The target was the integrase catalytic domain of InsI, the transposase of Escherichia coli insertion sequence IS30D.

Target sequence: VNGTPIHERSRNIDNRRSLGHWEGDLVSGTKNSHIATLVDRKSRYTIILRLRGKDSVSVNQALTDKFLSLPSELRKSLTWDRGMELARHLEFTVSTGVKVYFCDPQSPWQRGTNENTNGLIRQYFPKKTCLAQYTQHELDLVAAQLNNRPRKTLKFKTPKEIIERGV

Starting nanobody, numbered sequentially: ELQLVESGGGLVQAGGSLTVSCAASGFTISTSNMGWSRQAPGKERELVAGILKDGDANYADTVKGRFTISRDNAKNTLYLQMNSLKPEDTAMYYCARIEPTPGGGPLSAGYWGQGTQVTVSG

Computed backbone of the complex, before any changes:
């Protein structure tokens, strides 16, 4: 995927100073099952999406539908790795207005927020779990637990408190 | 009423250049995200370029660096400049107004014209 490289991402996105700048990733389970995680860089607010597959059509549909449900103040950017699951990033961007940035190859440190959140997510979904067994509602309950958890890095405020204050 | 009319297609040699235009009526193009899609025979329609309301231009990987989308708000006209054309760029090119619709894909919304044929020989 030849989308916009991460080094063109603005300093404000890098400094975590405004809402609406998300890190996204696939989290894999057994039997070729996947979910998508989206984490806002400022608030650490987490969205977990059920995926019907990891193909670009399935991923684009889930992301587009979700971002269209968000207020416009939360629809600024999405940082993703260079996997083919976002081959349809043009369709996503023209539909949602959300600019997509892609990490450099084999540079996972460029998405540190999502790496931390994936560790928390694995406490709910160990690696030997088939993720297709969960409904969107069940995934939303997990996200809500993460979003209502006070975080030391947020001066013990919750991700939900931070994102609601800024919207 | 809303209308999108594409023009400027034609036959061009590989490596050549061509600009297609889309005259819009019934709405102001700067109030919408706009795009160009194409459909080759036997293939699905694919979006190749989009321009957001704020003027930010975005491209499919297959055309990035060769195609440029632009608009002239005074003429209410969208353009696609195509350089370094290849035979695989041969397609019917359609102008689109992108209207986000939950549950629908980006190409399921908006209004499309009849298209303009671009044929790249060589």
């Amino acid at each position: 995927v030849n989308g916009t490289p991460i080094h063109e991402r603005s300093r404000n996105i890098d400094n975590r100073r405004s809402l609406g700048h998300w890190e996204g990733d696939l989290v894999s389970g057994t039997k070729n099952s996947h979910i998508a995680t989206l984490v806002d860089r400022k608030s650490r607010y987490t969205i977990i999406l059920r995926l019907r597959g990891k193909d670009s059509v399935s991923v684009n549909q889930a992301l587009t539908d979700k971002f269209l449900s968000l207020p416009s103040e939360l629809r600024k950017s999405l940082t993703w790795d260079r996997g083919m699951e976002l081959a349809r990033h043009l369709e996503f961007t023209v539909s949602t207005g959300v600019k997509v940035y892609f990490c450099d190859p084999q540079s996972p440190w460029q998405r540190g927020t999502n790496e931390n959140t994936n560790g928390l997510i694995r406490q709910y979904f160990p690696k030997k779990t088939c993720l297709a067994q969960y409904t969107q509602h069940e995934l939303d309950l997990v996200a809500a637990q993460l979003n209502n958890r006070p975080r030391k890095t947020l001066k013990f405020k919750t991700p939900k408190e931070i994102i609601e204050r800024g919207v | 009423e809303l209308q999108l009319v594409e023009s400027g297609g034609g036959l061009v040699q590989a490596g050549g250049s061509l600009t297609v235009s889309c005259a819009a009526s019934g709405f102001t193009i700067s109030t919408s995200n706009m795009g160009w899609s194409r459909q080759a025979p036997g293939k699905e329609r694919e979006l190749v370029a989009g321009i957001l309301k704020d003027g930010d231009a975005n491209y499919a990987d297959t055309v990035k660096g060769r195609f440029t989308i632009s608009r002239d708000n005074a003429k209410n006209t969208l353009y696609l400049q195509m350089n370094s054309l290849k035979p695989e760029d041969t397609a019917m090119y359609y102008c689109a107004r992108i209207e986000p619709t939950p549950g629908g894909g980006p190409l399921s919304a908006g209004y499309w014209g009849q298209g303009t044929q671009v044929t790249v020989s060589g």

Every structure and binding effect here was predicted by computation, and none was tested experimentally.

## Trial 1

The first replacements in the binder were G to Y at position 50, D to Q at 56, G to R at 103 and P to R at 106. The modelled interaction became far weaker, with no reliable placement of the nanobody. Binder D56 had formed a salt bridge with target K99, while the backbone of G103 had hydrogen-bonded to target D65 and P106 had rested against target E91. Removing the acid or crowding these sites could have been responsible.

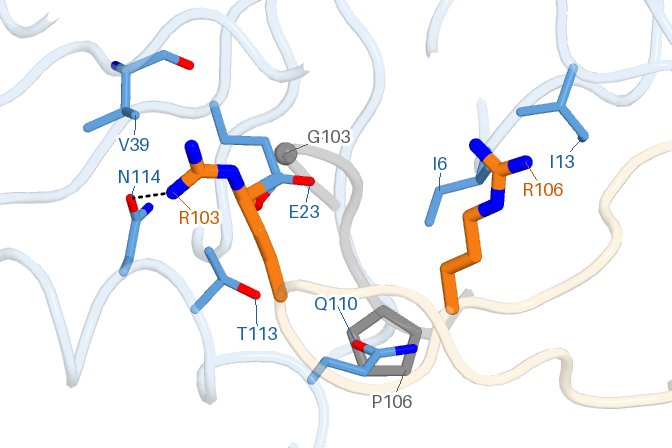
G to R at 103 and P to R at 106, with the old binder overlaid on the new pose, old side chains gray, new ones orange, and target residues including E23 and Q110 blue. Here and below, any dashes link polar atoms that lie close in one sampled model; only those that persist from model to model count as bonds in the text.

## Trial 2

Next came L to H at position 52, A to W at 57, Y to E at 59 and P to H at 100. The predicted effect was slightly negative. Binder H100 kept proline's contact with target L68 and added hydrogen bonds to Q61 and D65. However, binder D56 traded target K99 for R9, and binder L47 lost target V94. The new bonds may have come at the expense of the existing fit.

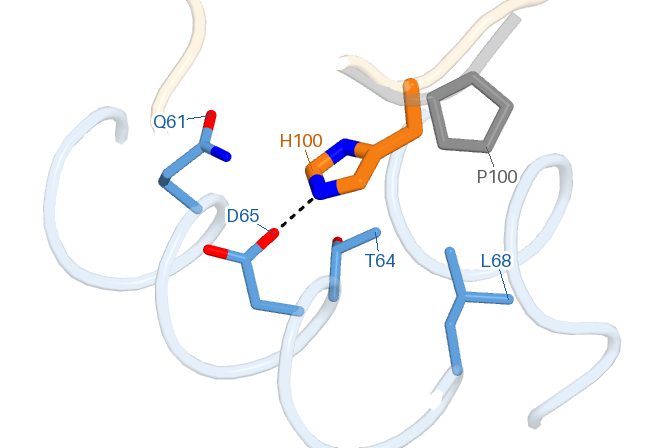
P to H at 100 with target Q61, T64, D65 and L68, the old binder overlaid on the new pose.

## Trial 3

Replacing N with F at position 58 and I with W at 98 weakened the modelled interaction greatly. Binder N58 had hydrogen-bonded to target K99, and I98 had lain against target V94. The aromatic rings may have been too bulky, but the resulting pose was too uncertain to tell.

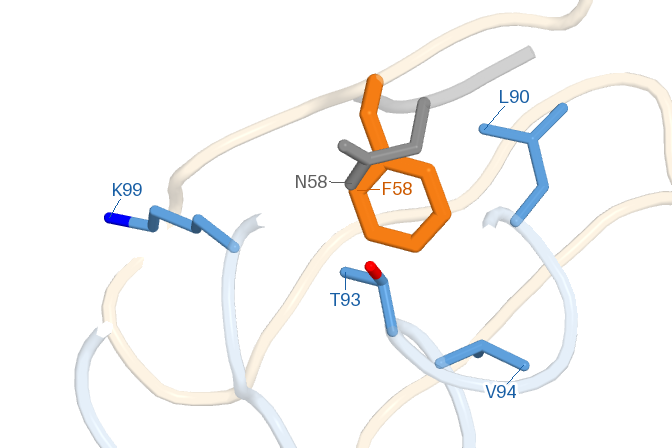
N to F at 58 with target L90, T93, V94 and K99.

## Trial 4

This trial combined N to R at position 33, K to L at 53, N to H at 58 and G to L at 104. Predicted binding was essentially unchanged, so the starting design remained the running best. Binder residue 33 moved its hydrogen bond from the backbone of target V94 to that of S95, but brought a positive charge near target R75. Binder H58 leaned on target T93 in place of the bond to K99. Gains and costs perhaps cancelled.

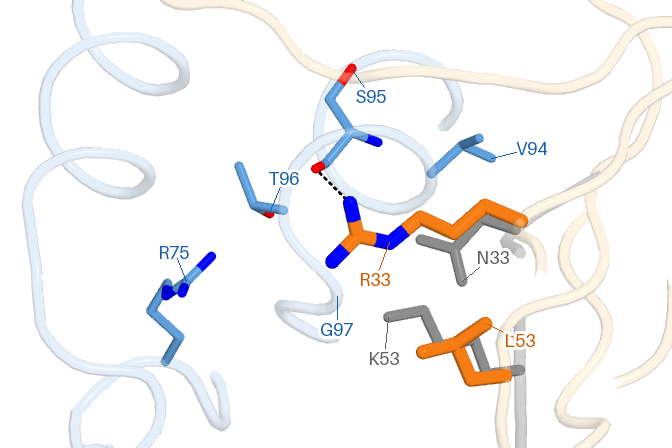
N to R at 33 and K to L at 53 with target R75, V94 and S95.

## Trial 5

With L to K at position 52, I to F at 98, T to I at 101 and P to H at 106, the predicted effect was strongly negative. No dependable pose emerged. Binder L52 and I98 had both touched target V94, so disturbing that hydrophobic cluster was one plausible cause.

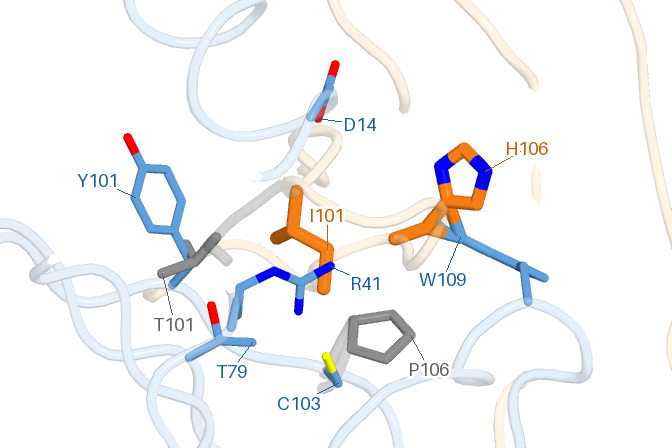
P to H at 106 and T to I at 101 with target R41, Y101 and W109, the old binder overlaid on the new pose.

## Trial 6

The replacements were D to E at position 56, A to E at 57, P to R at 100 and T to Y at 101. The modelled interaction weakened, and its geometry became uncertain. Binder P100 had sat against target L68, a nonpolar surface that may suit a compact ring better than a long, charged arginine.

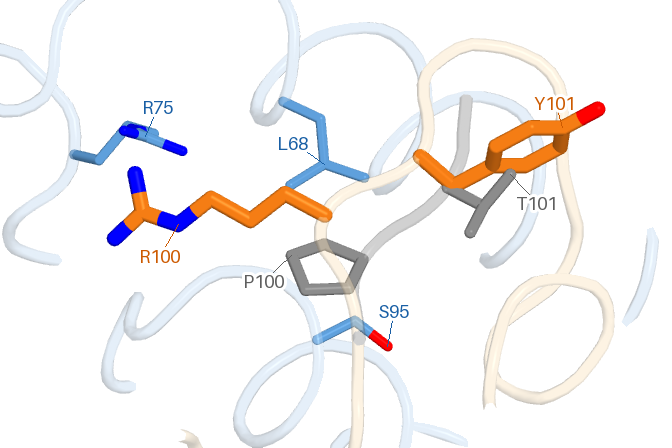
P to R at 100 and T to Y at 101 with target L68, R75 and S95.

## Trial 7

After N to A at position 58 and A to S at 109, the modelled interaction got stronger, and both entered the running best. Binder A58 gave up the hydrogen bond to target K99 and only grazed L90 and T93. Yet that lysine gained packing from binder L52 and a salt bridge from D54, while binder P106 reached target V94. Shortening one side chain may have let its neighbours settle closer. Binder S109 made no steady contact, though its contribution was not separated out.

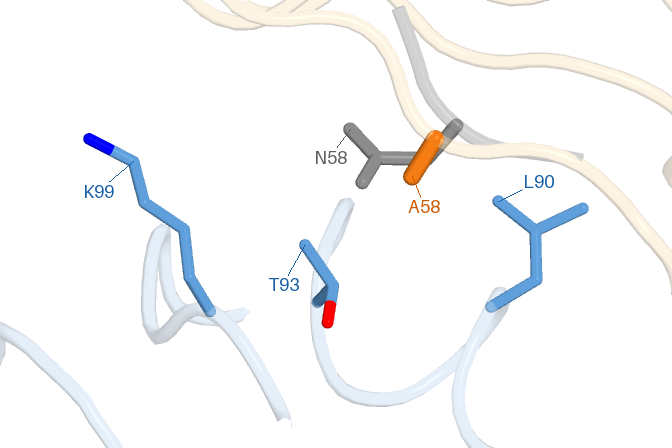
N to A at 58 with target L90, T93 and K99.

## Trial 8

On that design came N to R at position 33, E to P at 99, G to S at 104 and G to A at 110. The predicted effect was negative. Binder R33 bonded to the backbones of target V94 and S95, but binder G103 lost its bond to target D65, and P100 slipped off target S95. Adding proline and removing glycines may have constrained the binder's CDR3 loop unfavorably.

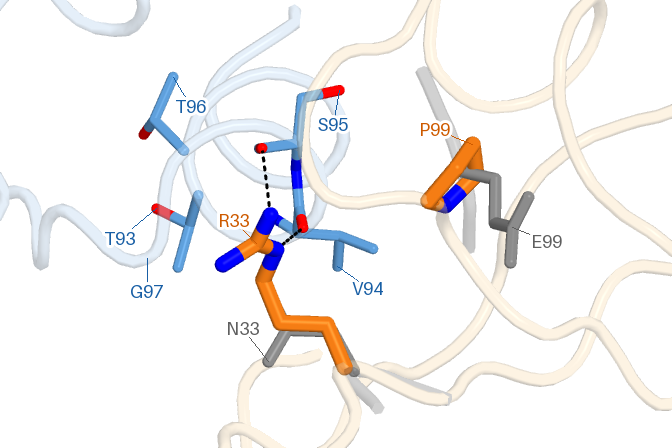
N to R at 33 and E to P at 99 with target T93 through G97.

## Trial 9

Here the replacements were G to V at position 50, L to W at 52, A to L at 58 and P to K at 102. A much weaker modelled interaction followed, without a trustworthy pose. Binder G50 and A58 had both skimmed target L90, and L52 had fitted against target T93, G97 and K99. Enlarging all three probably overfilled that space.

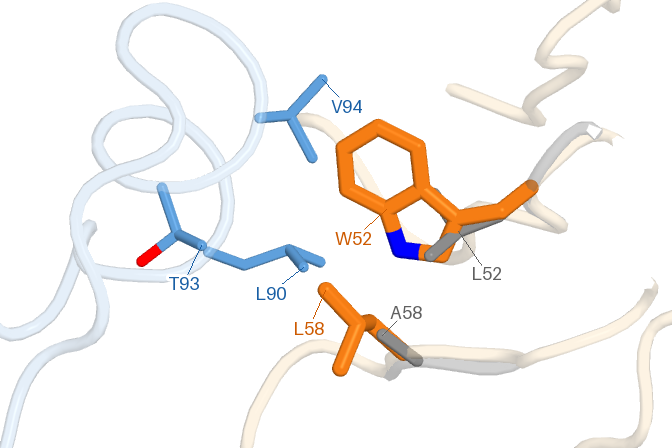
L to W at 52 and A to L at 58 with target L90, T93 and V94, the old binder overlaid on the new pose.

## Trial 10

Together, S to Y at position 32, N to R at 33, K to L at 53 and S to E at 108 had a slightly positive predicted effect, and all were carried forward. Of these, only binder R33 steadily touched the target. It kept asparagine's bond to the backbone of target V94, added one to that of S95, and lay against G97. Arginine's reach and multiple donors suit exposed carbonyls, but its mixed results across trials suggested that the accompanying replacements mattered too.

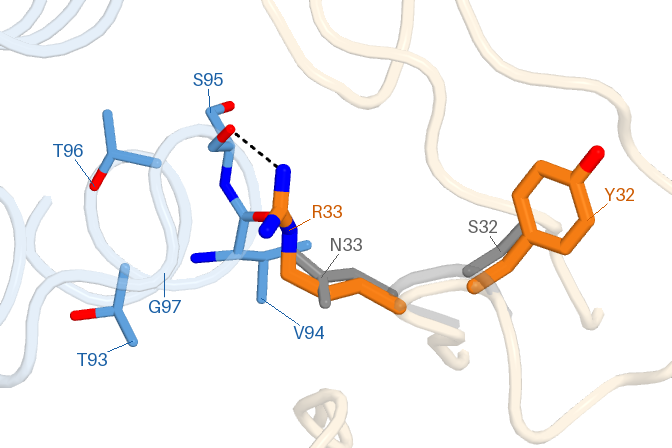
N to R at 33 and S to Y at 32 with target T93 through G97.

## Trial 11

Then came R to W at position 33 and G to Y at 103. The predicted effect was large and negative, leaving no credible pose. Tryptophan could hardly reproduce arginine's bonding to target V94 and S95, and tyrosine may have disfavored the backbone shape that let binder G103 reach target D65.

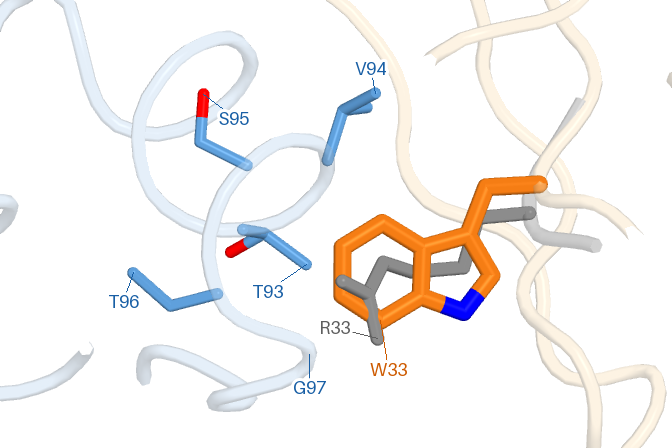
R to W at 33 with target T93 through G97.

## Trial 12

Changing A to E at position 58 and G to S at 104 made the modelled interaction weaker. Binder E58 formed a salt bridge with target K99, but binder D54 lost its own, and L52 and D56 stopped packing against that lysine. The new acid apparently competed for a partner that was already well served.

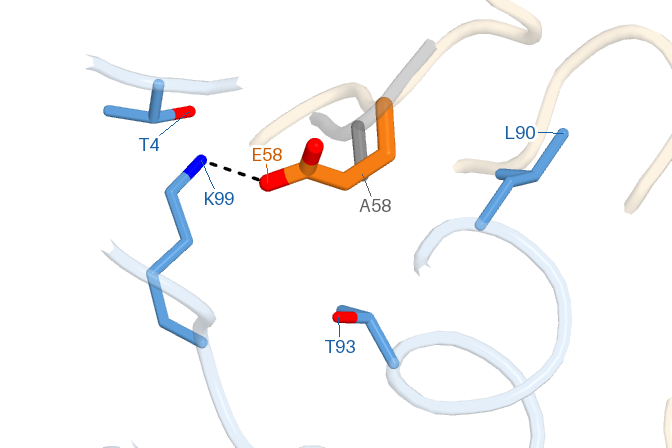
A to E at 58 with target T4, L90, T93 and K99.

## Trial 13

This trial brought A to G at position 57, T to E at 101, G to L at 104 and G to S at 105. The modelled interaction strengthened slightly, making this the running best. Binder E101, like the threonine before it, merely brushed target L68, and S105 now brushed target E91. Those contacts explained little, although unchanged binder P102 settled against target L68, suggesting a small loop adjustment.

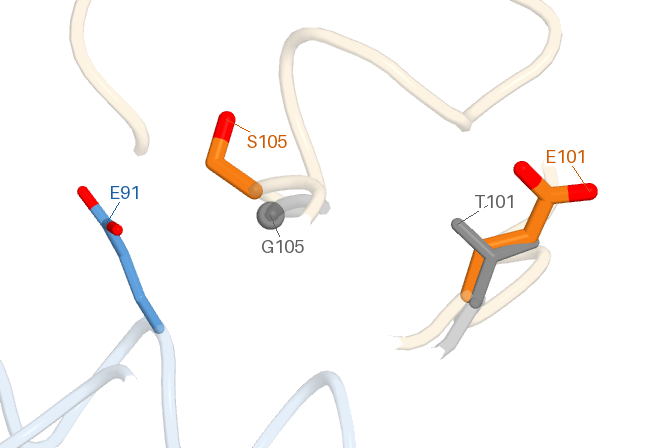
T to E at 101 and G to S at 105 with target E91.

## Trial 14

For R to N at position 33, D to E at 56, I to Y at 98 and S to H at 105, the predicted effect was negative. Binder E56 and Y98 preserved contacts with target K99 and V94, respectively, and H105 pressed against target E91. However, target S95 lost its bond from binder residue 33 and its contact with P100, while target V94 lost binder L47. Looser coverage of this helix end may have explained the decline.

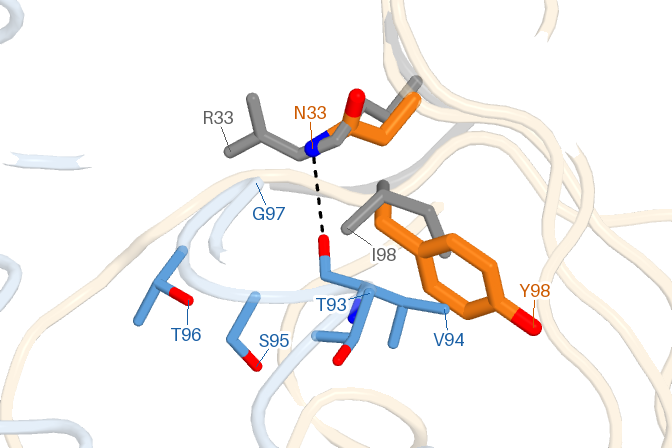
R to N at 33 and I to Y at 98 with target T93 through G97.

## What the predictions favored

The overall best came from trial 13. Its modelled interaction was far stronger than the starting design's, with moderate confidence in the interface.

Final sequence: ELQLVESGGGLVQAGGSLTVSCAASGFTISTYRMGWSRQAPGKERELVAGILLDGDGAYADTVKGRFTISRDNAKNTLYLQMNSLKPEDTAMYYCARIEPEPGLSPLESGYWGQGTQVTVSG

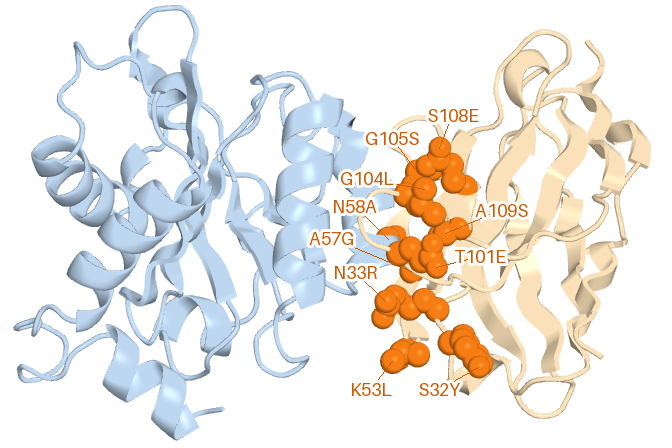
The final complex, with the target pale blue, the binder pale orange and side chains differing from the start as orange spheres.

So what did this target want? Replacements always came in groups, so each preference remained an inference. The predictions favored moderately sized nonpolar side chains around the target helix spanning L90 to V94, supplied by binder L47, L52, I98 and P106. At the helix end, a hydrogen-bond donor such as binder R33 suited the target backbone. Target K99 was best served by two acids, binder D54 and D56, with a small alanine at 58.

Around that core, the favored design held binder P100 and P102 against target L68 and kept glycine at 103 for its backbone bond to target D65. From the nanobody framework, D61 hydrogen-bonded to target N2 and H89, and K64 to target T4.

The predictions argued against combinations that enlarged binder G50 or G103, replaced P100 or P106, put aromatic bulk at 33, 52 or 98, or added a competing acid at 58. A new contact generally offered little predicted benefit when it cost the established fit around target V94 and K99.